Side-chain edits in a minibinder against a FeoA-like domain

The binder covers a surface where a helix of the target, bearing both charged and hydrophobic side chains, lies beside a leucine- and arginine-containing loop and its flanking strands. The target is a ferrous iron transporter FeoA-like domain-containing protein from Acidobacteriota. All structures and binding outcomes here are computed, and none has been measured.

Target sequence: MKLSDMPAGSSGTVTSVDDSSRVGRRLSELGVVPGVRVSVIKHAPFGDPVEVRLLRYNLALRKEEAAVVEIDPASTNGRG

Starting binder, 80 residues: DPEQKLAVRIFRRRAKLRERRFKRLVKEGKVSKKSARKFRKTLKKARRKIKKADEMGESIAEVPGLVLTLADILDDIESQ

Backbone model:
Amino acid sequence: MKLSDMPAGSSGTVTSVDDSSRVGRRLSELGVVPGVRVSVIKHAPFGDPVEVRLLRYNLALRKEEAAVVEIDPASTNGRG
Amino acid sequence: DPEQKLAVRIFRRRAKLRERRFKRLVKEGKVSKKSARKFRKTLKKARRKIKKADEMGESIAEVPGLVLTLADILDDIESQ
Repeated sequence: MKLSDMPAGSSGTVTSVDDSSRVGRRLSELGVVPGVRVSVIKHAPFGDPVEVRLLRYNLALRKEEAAVVEIDPASTNGRG
Repeated sequence: DPEQKLAVRIFRRRAKLRERRFKRLVKEGKVSKKSARKFRKTLKKARRKIKKADEMGESIAEVPGLVLTLADILDDIESQ
């Protein structure tokens, strides 16, 4: 499931990021990497940007940036 | 705090990889004095904040931006 398609209030664990692209590499620098839990705080109007929380901080992503991130929502057992 | 510990591990590794790339570029003669000073100052600040997050539980929130800045400096060097 793409992070860009996750509804506000949901969370999941990053399974992959396409880091062959500049966007994916920038997200990896920001800690968006496999095994990290990400929560979707809100979508702005028209779904862009997407505000997420990970690793004790908040990050705003363009929709196309969030689209390069694959999430497993089945791993959202309990929130930290 | 497991999430804080994970963040520390992630950003410490990212900083190390950026330092490795920086050292390679210095050896290749591609780094100006100005760029080197900016990179080293940013790296020192990032590592100080990572250390405090690890040892004293201080906030990790400034670190992702510092790591991204390291990557941006390196990208600028290679684009010139």

The binder's first and third helices supply most of the contacts, meeting target R26, E29 and L30 on the helix and L55, R56 and Y57 around the loop. Edits always refer to the binder. Each design is compared with the parent sequence, the best one so far.

The first design is R18→N + V67→K. Both original residues lie against target E29, R18 from the first helix with a salt bridge and V67 from the third. Predicted binding is reduced. N18 hydrogen-bonds to E29, but K67 finds no steady partner, and binder L68 leaves target R26 and L30. Binder R21 also approaches the like-charged target R25. Despite new contacts from binder A61 and T69, the third helix seems less well seated, though neither edit can be singled out.

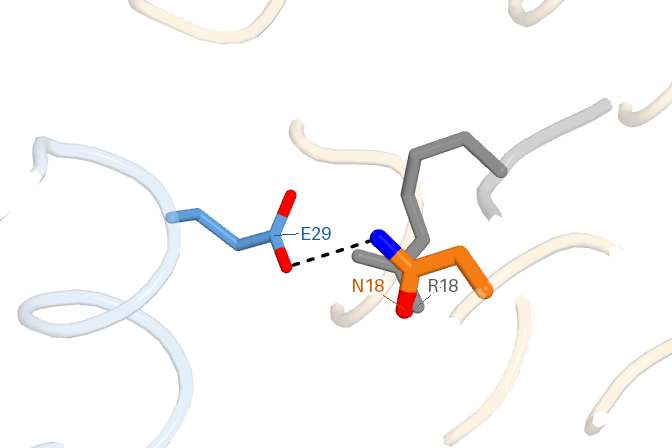
R18→N is shown beside target E29, with the old side chain gray, the new one orange and target residues blue. In every panel, a dashed line is a polar contact in that particular model; the description keeps to bonds found in a majority of the models.

F11→L changes a first-helix ring that touches target L30, G31, L55 and Y57. The edit is predicted to be severely damaging. The binder no longer has a reliable modelled placement, suggesting that leucine is too small to span the hydrophobic patch between the target's helix and loop.

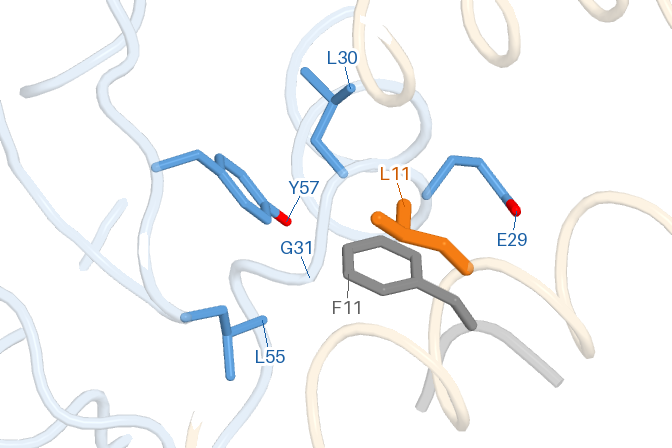
F11→L is shown with target E29, L30, G31, L55 and Y57.

P64→K + V67→K replaces third-helix residues resting on target L30 and Y57, and on E29, respectively. Predicted binding is greatly reduced. K64 keeps the proline's partners and hydrogen-bonds to the backbone of target N58, while K67 forms a salt bridge with E29. However, binder F11 loses target G31 and binder A71 loses E29, so the polar gains may come at the expense of close fit.

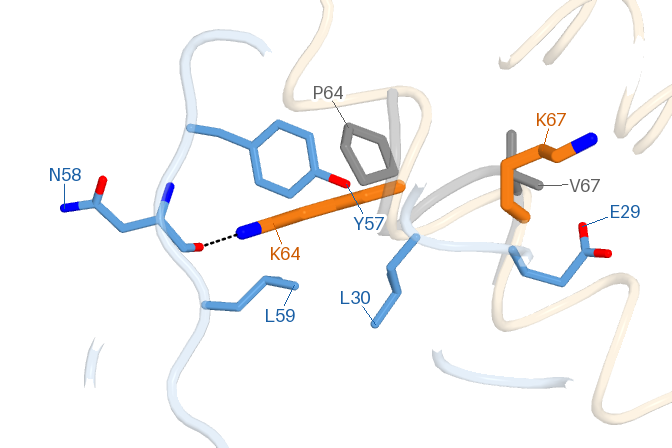
P64→K + V67→K is shown with target E29, L30, Y57 and N58.

At the binder's N-terminus, D1→Y replaces an aspartate that lies against target R56 in a salt bridge. This is predicted to be damaging. Y1 makes no lasting contact, and the lost charge pair is the likely cost.

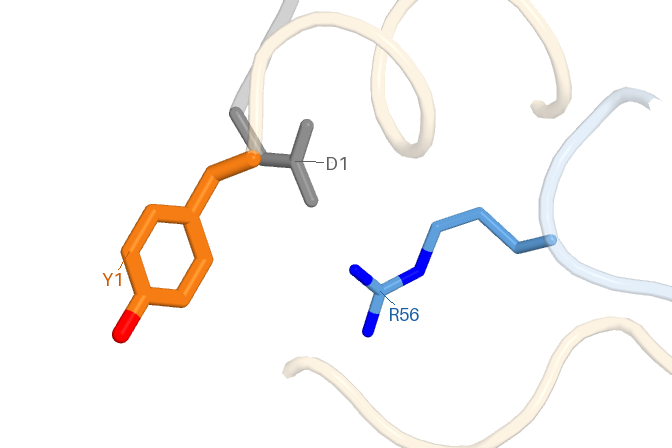
D1→Y is shown near target R56.

D1→T + E3→R alters the same aspartate and a first-helix glutamate that touches target L55 and R56 and hydrogen-bonds to the L55 backbone. Predicted binding is sharply reduced, and the model cannot place the binder with confidence. Removing two acids and adding a positive charge near R56 plausibly turns attraction into repulsion.

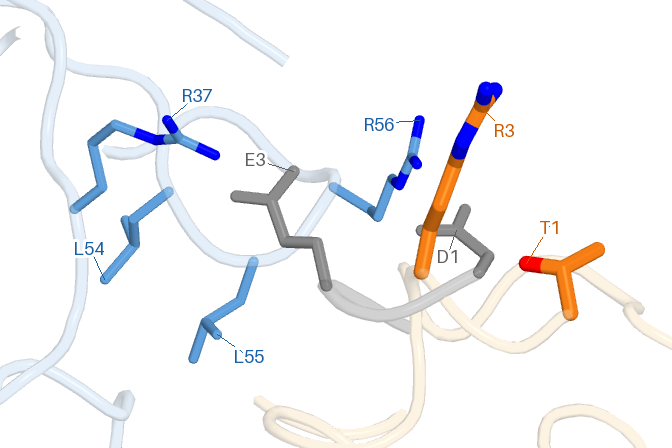
D1→T + E3→R is overlaid on the parent's pose, with target L54, L55 and R56.

A7→Q exchanges a first-helix methyl group that sits against target L55. The prediction is that this is highly damaging. No dependable pose emerges, perhaps because a long polar side chain cannot fit where the helix approaches the leucine so closely.

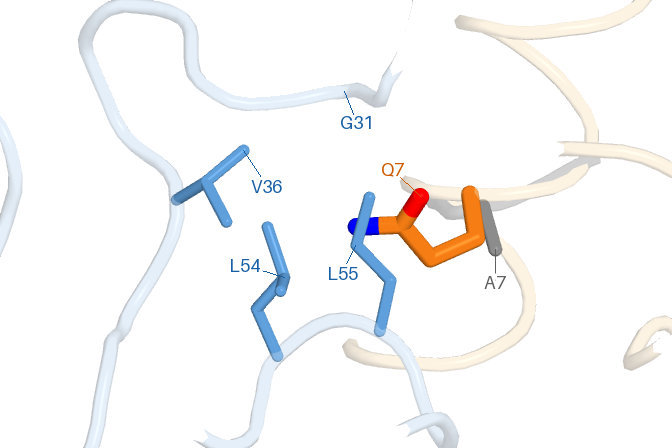
A7→Q is overlaid on the parent's pose, with target G31, V36, L54 and L55.

Further along that helix, I10→M + R14→Q changes another contact with target L55 and a salt bridge with target E29. Predicted binding is much reduced. The binder's placement becomes uncertain, leaving no trustworthy contacts to show which edit matters more.

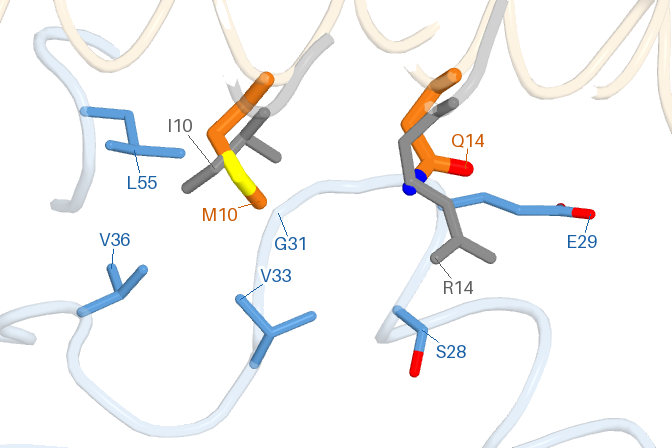
I10→M + R14→Q is shown with target S28, E29, V33 and L55.

R14→N + G65→Q replaces the same salt-bridging arginine and a third-helix glycine with no steady target contact. The pair is predicted to be strongly advantageous and becomes the parent sequence. N14 hydrogen-bonds to the backbone of target S28 and E29, while Q65 only grazes target L30. A short amide may suit the exposed backbone near the end of the target helix, and replacing glycine may steady the binder's own helix. The two contributions cannot be separated.

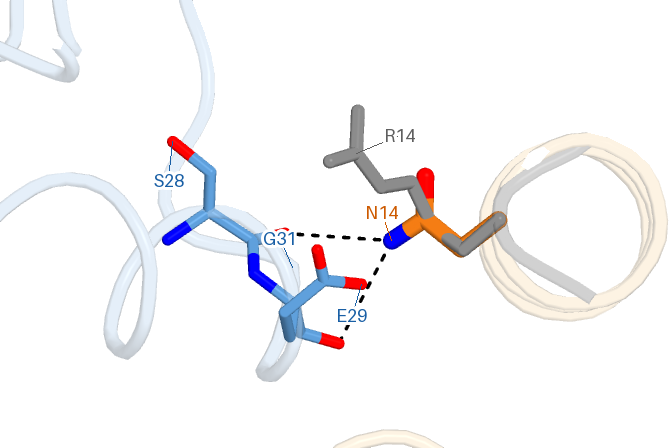
R14→N is shown with target S28, E29 and G31.

In V67→A + L68→F, the valine touches target E29 and the leucine lies against target R26 and L30. Predicted binding is greatly reduced. A67 scarcely reaches E29, F68 keeps both partners, and binder D75 gains a salt bridge with target R22. Shrinking one side chain while enlarging its neighbour may spoil the fit of the third helix.

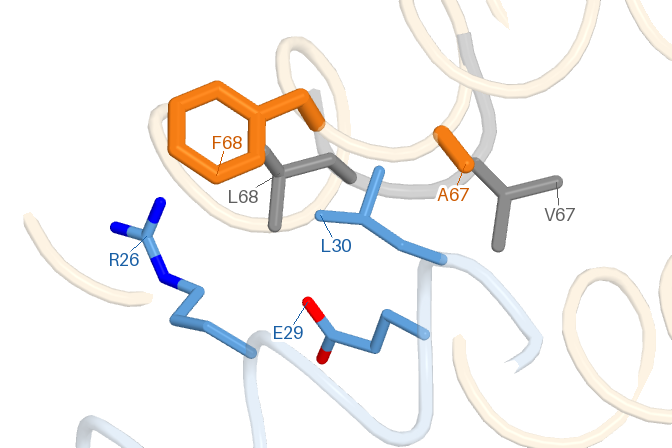
V67→A + L68→F is shown with target R26, E29 and L30.

I10→T edits the isoleucine beside target L55 on its own. It is predicted to be severely damaging. T10 still touches L55, so the contact pattern does not explain the result. A smaller, more polar side chain probably covers the leucine less well.

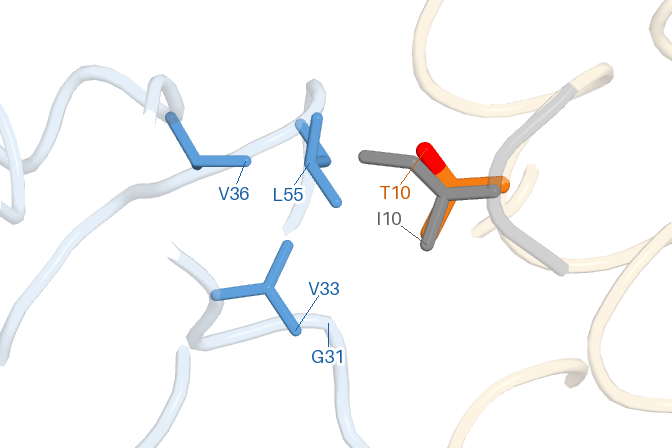
I10→T is shown with target G31, V33, V36 and L55.

R18→N, now alone, replaces the arginine that rests against target E29 in a salt bridge. Predicted binding is improved, and the edit is carried forward. N18 hydrogen-bonds to E29, one helical turn from binder N14, and a compact amide may hold this contact with less loss of freedom than a long arginine. The result casts suspicion on V67→K in the first design, although the parent sequence has since changed.

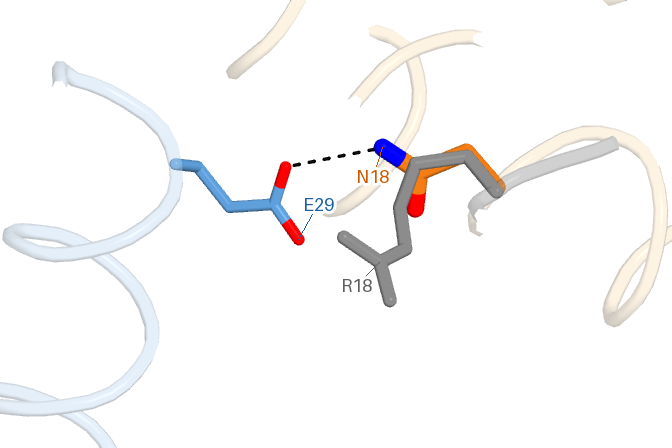
R18→N is shown beside target E29.

V67→H + A71→K changes two small third-helix residues that both touch target E29. The combination is predicted to be highly damaging. H67 hydrogen-bonds to E29 and K71 forms a salt bridge with it, but the first helix shifts. Binder E3 loses its hydrogen bond to target L55, I10 moves from L55 to target G31, and F11 loses G31. Extra bulk around E29 may lever the binder out of position.

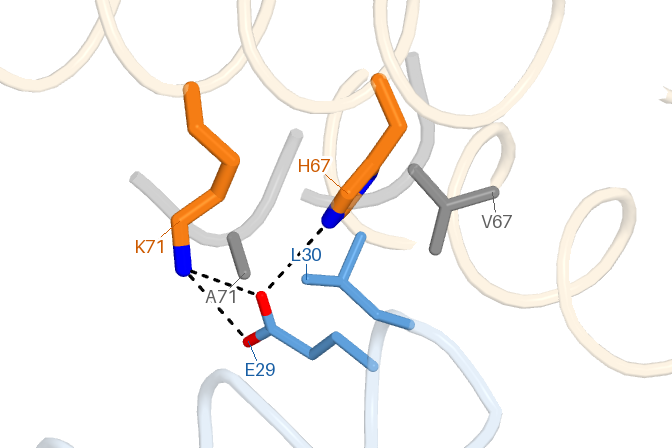
V67→H + A71→K is shown with target E29 and L30.

L68→N replaces the leucine lying against target R26 and L30. Predicted binding is sharply reduced. N68 still touches L30 and hydrogen-bonds to R26, which also gains a salt bridge with binder D75. Yet binder F11 loses target G31, and the hydrogen bonds from binder N14 to target S28 and from N18 to E29 disappear. The leucine's shape and hydrophobicity appear to help seat both helices.

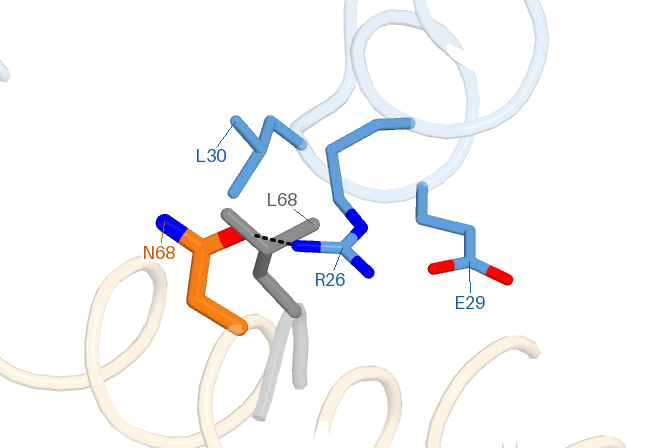
L68→N is shown with target R26, E29 and L30.

N14→E changes the amide that hydrogen-bonds to the backbone of target S28 and E29. This is predicted to be very damaging. E14 touches both residues without those bonds, and binder N18 loses its bond to E29. A carboxylate cannot donate hydrogen bonds to backbone carbonyls, and it is probably repelled by E29.

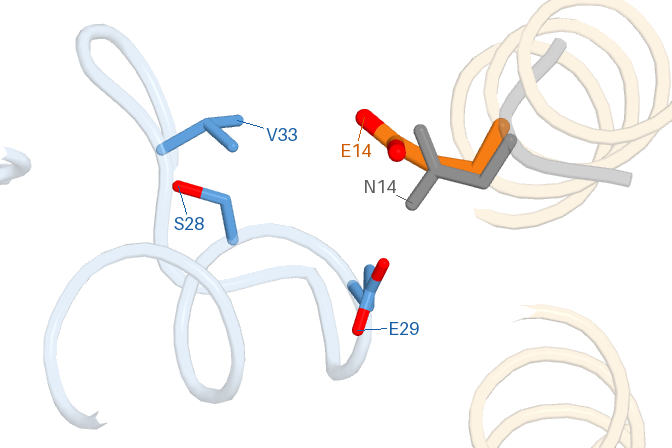
N14→E is shown with target S28, E29 and V33.

V67→I adds one carbon to the valine resting on target E29. It is predicted to be tolerated, with no clear gain, so the valine stays. I67 makes the same contact, consistent with a site that accepts similar branched hydrophobic side chains.

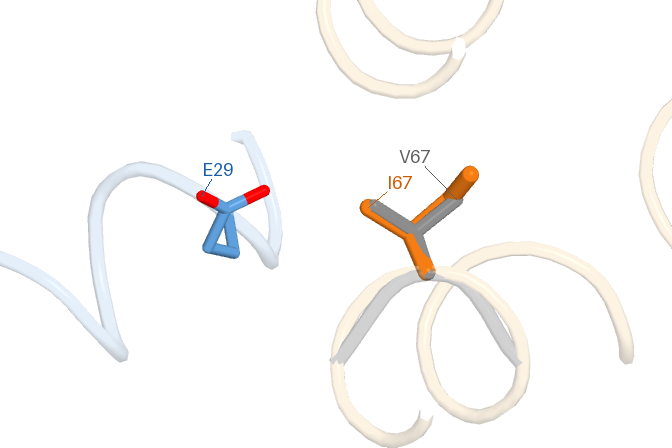
V67→I is shown beside target E29.

K16→R edits a first-helix lysine that has no regular contact with the target. Predicted binding is essentially unchanged, and the parent sequence is kept. R16 preserves the charge and also stays clear of the target. An added contact between binder P64 and target L30 brings no evident benefit.

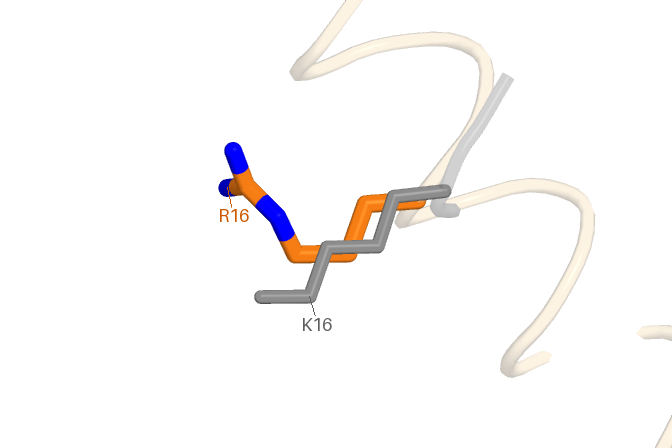
K16→R is shown, with no target residue near enough to draw.

D1→W replaces the terminal aspartate paired with target R56. Predicted binding is reduced. W1 has no steady partner, and new contacts from binder Q4 to R56, including a hydrogen bond, and from P64 to target L30 do not compensate. As with tyrosine, an aromatic ring seems a poor substitute for the negative charge.

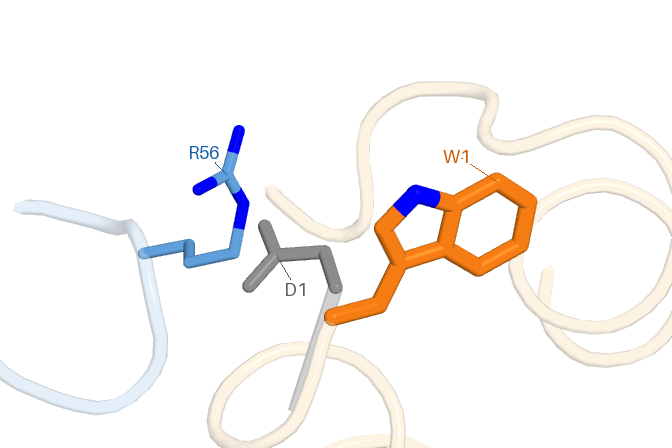
D1→W is shown near target R56.

L68→Q + D72→E changes the leucine on target R26 and L30 and the third-helix aspartate that forms a salt bridge with R26. The pair is predicted to be severely damaging. E72 keeps the salt bridge, but Q68 touches only L30, and binder V67 loses target E29. The resemblance to L68→N points toward the loss of leucine, although D72→E is not tested alone.

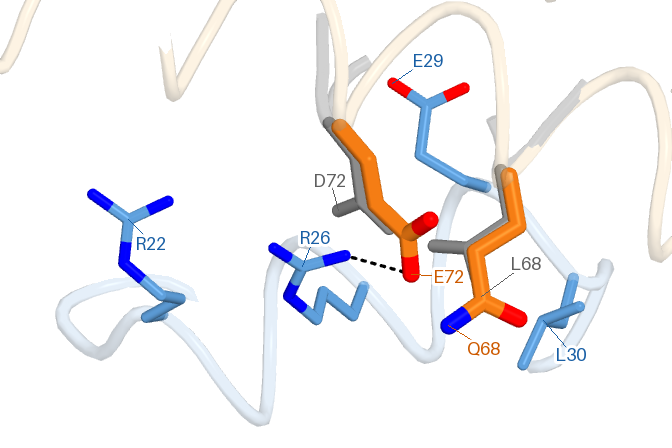
L68→Q + D72→E is shown with target R22, R26, E29 and L30.

Q4→G removes a first-helix side chain that only brushes target R56. Predicted binding is about the same, and the edit is not retained. G4 is equally marginal to the interface, suggesting that the glutamine contributes little there.

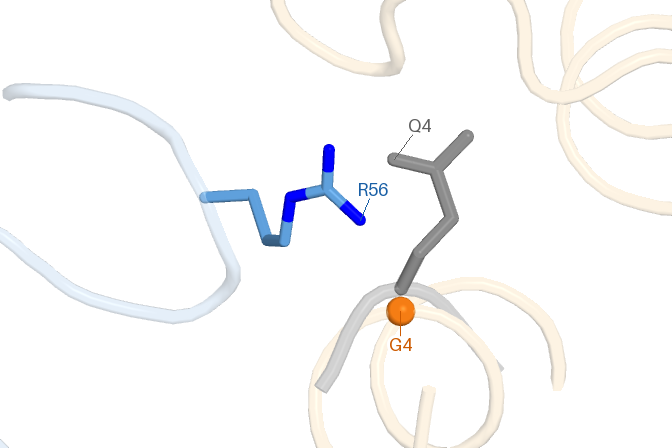
Q4→G is shown near target R56.

The best design overall carries R14→N + R18→N + G65→Q. Its predicted binding is greatly improved over the start, and its interface is modelled with confidence.

Best sequence: DPEQKLAVRIFRRNAKLNERRFKRLVKEGKVSKKSARKFRKTLKKARRKIKKADEMGESIAEVPQLVLTLADILDDIESQ

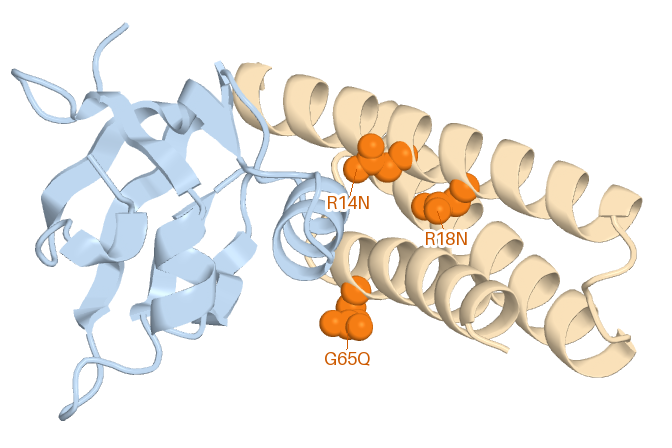
The whole complex is shown with the target pale blue, the binder pale orange and side chains that differ from the start as orange spheres.

For this target, the predictions favor a close hydrophobic fit over L55 and L30. On the binder, that means a small residue at 7, isoleucine at 10, an aromatic ring at 11 and leucine at 68, with L6 also covering target L55 and P64 resting on target Y57. Around target S28 and E29, they favor short neutral amides at binder positions 14 and 18, the former introduced together with Q65. Valine or isoleucine suits 67, and the best design keeps alanine at 71. The target's arginines are met by acids, with binder D1 and E3 beside R56 and D72 paired with R26, though only D1 is edited alone.

The predictions argue against polar replacements at binder positions 7, 10 and 68, a smaller side chain at 11, an acid at 14, loss of the acid at 1, and long basic side chains crowded along the third helix near target E29. The edits tried at 4 and 16 matter little. Added salt bridges and hydrogen bonds repeatedly fail to improve predicted binding when the existing fit is disturbed.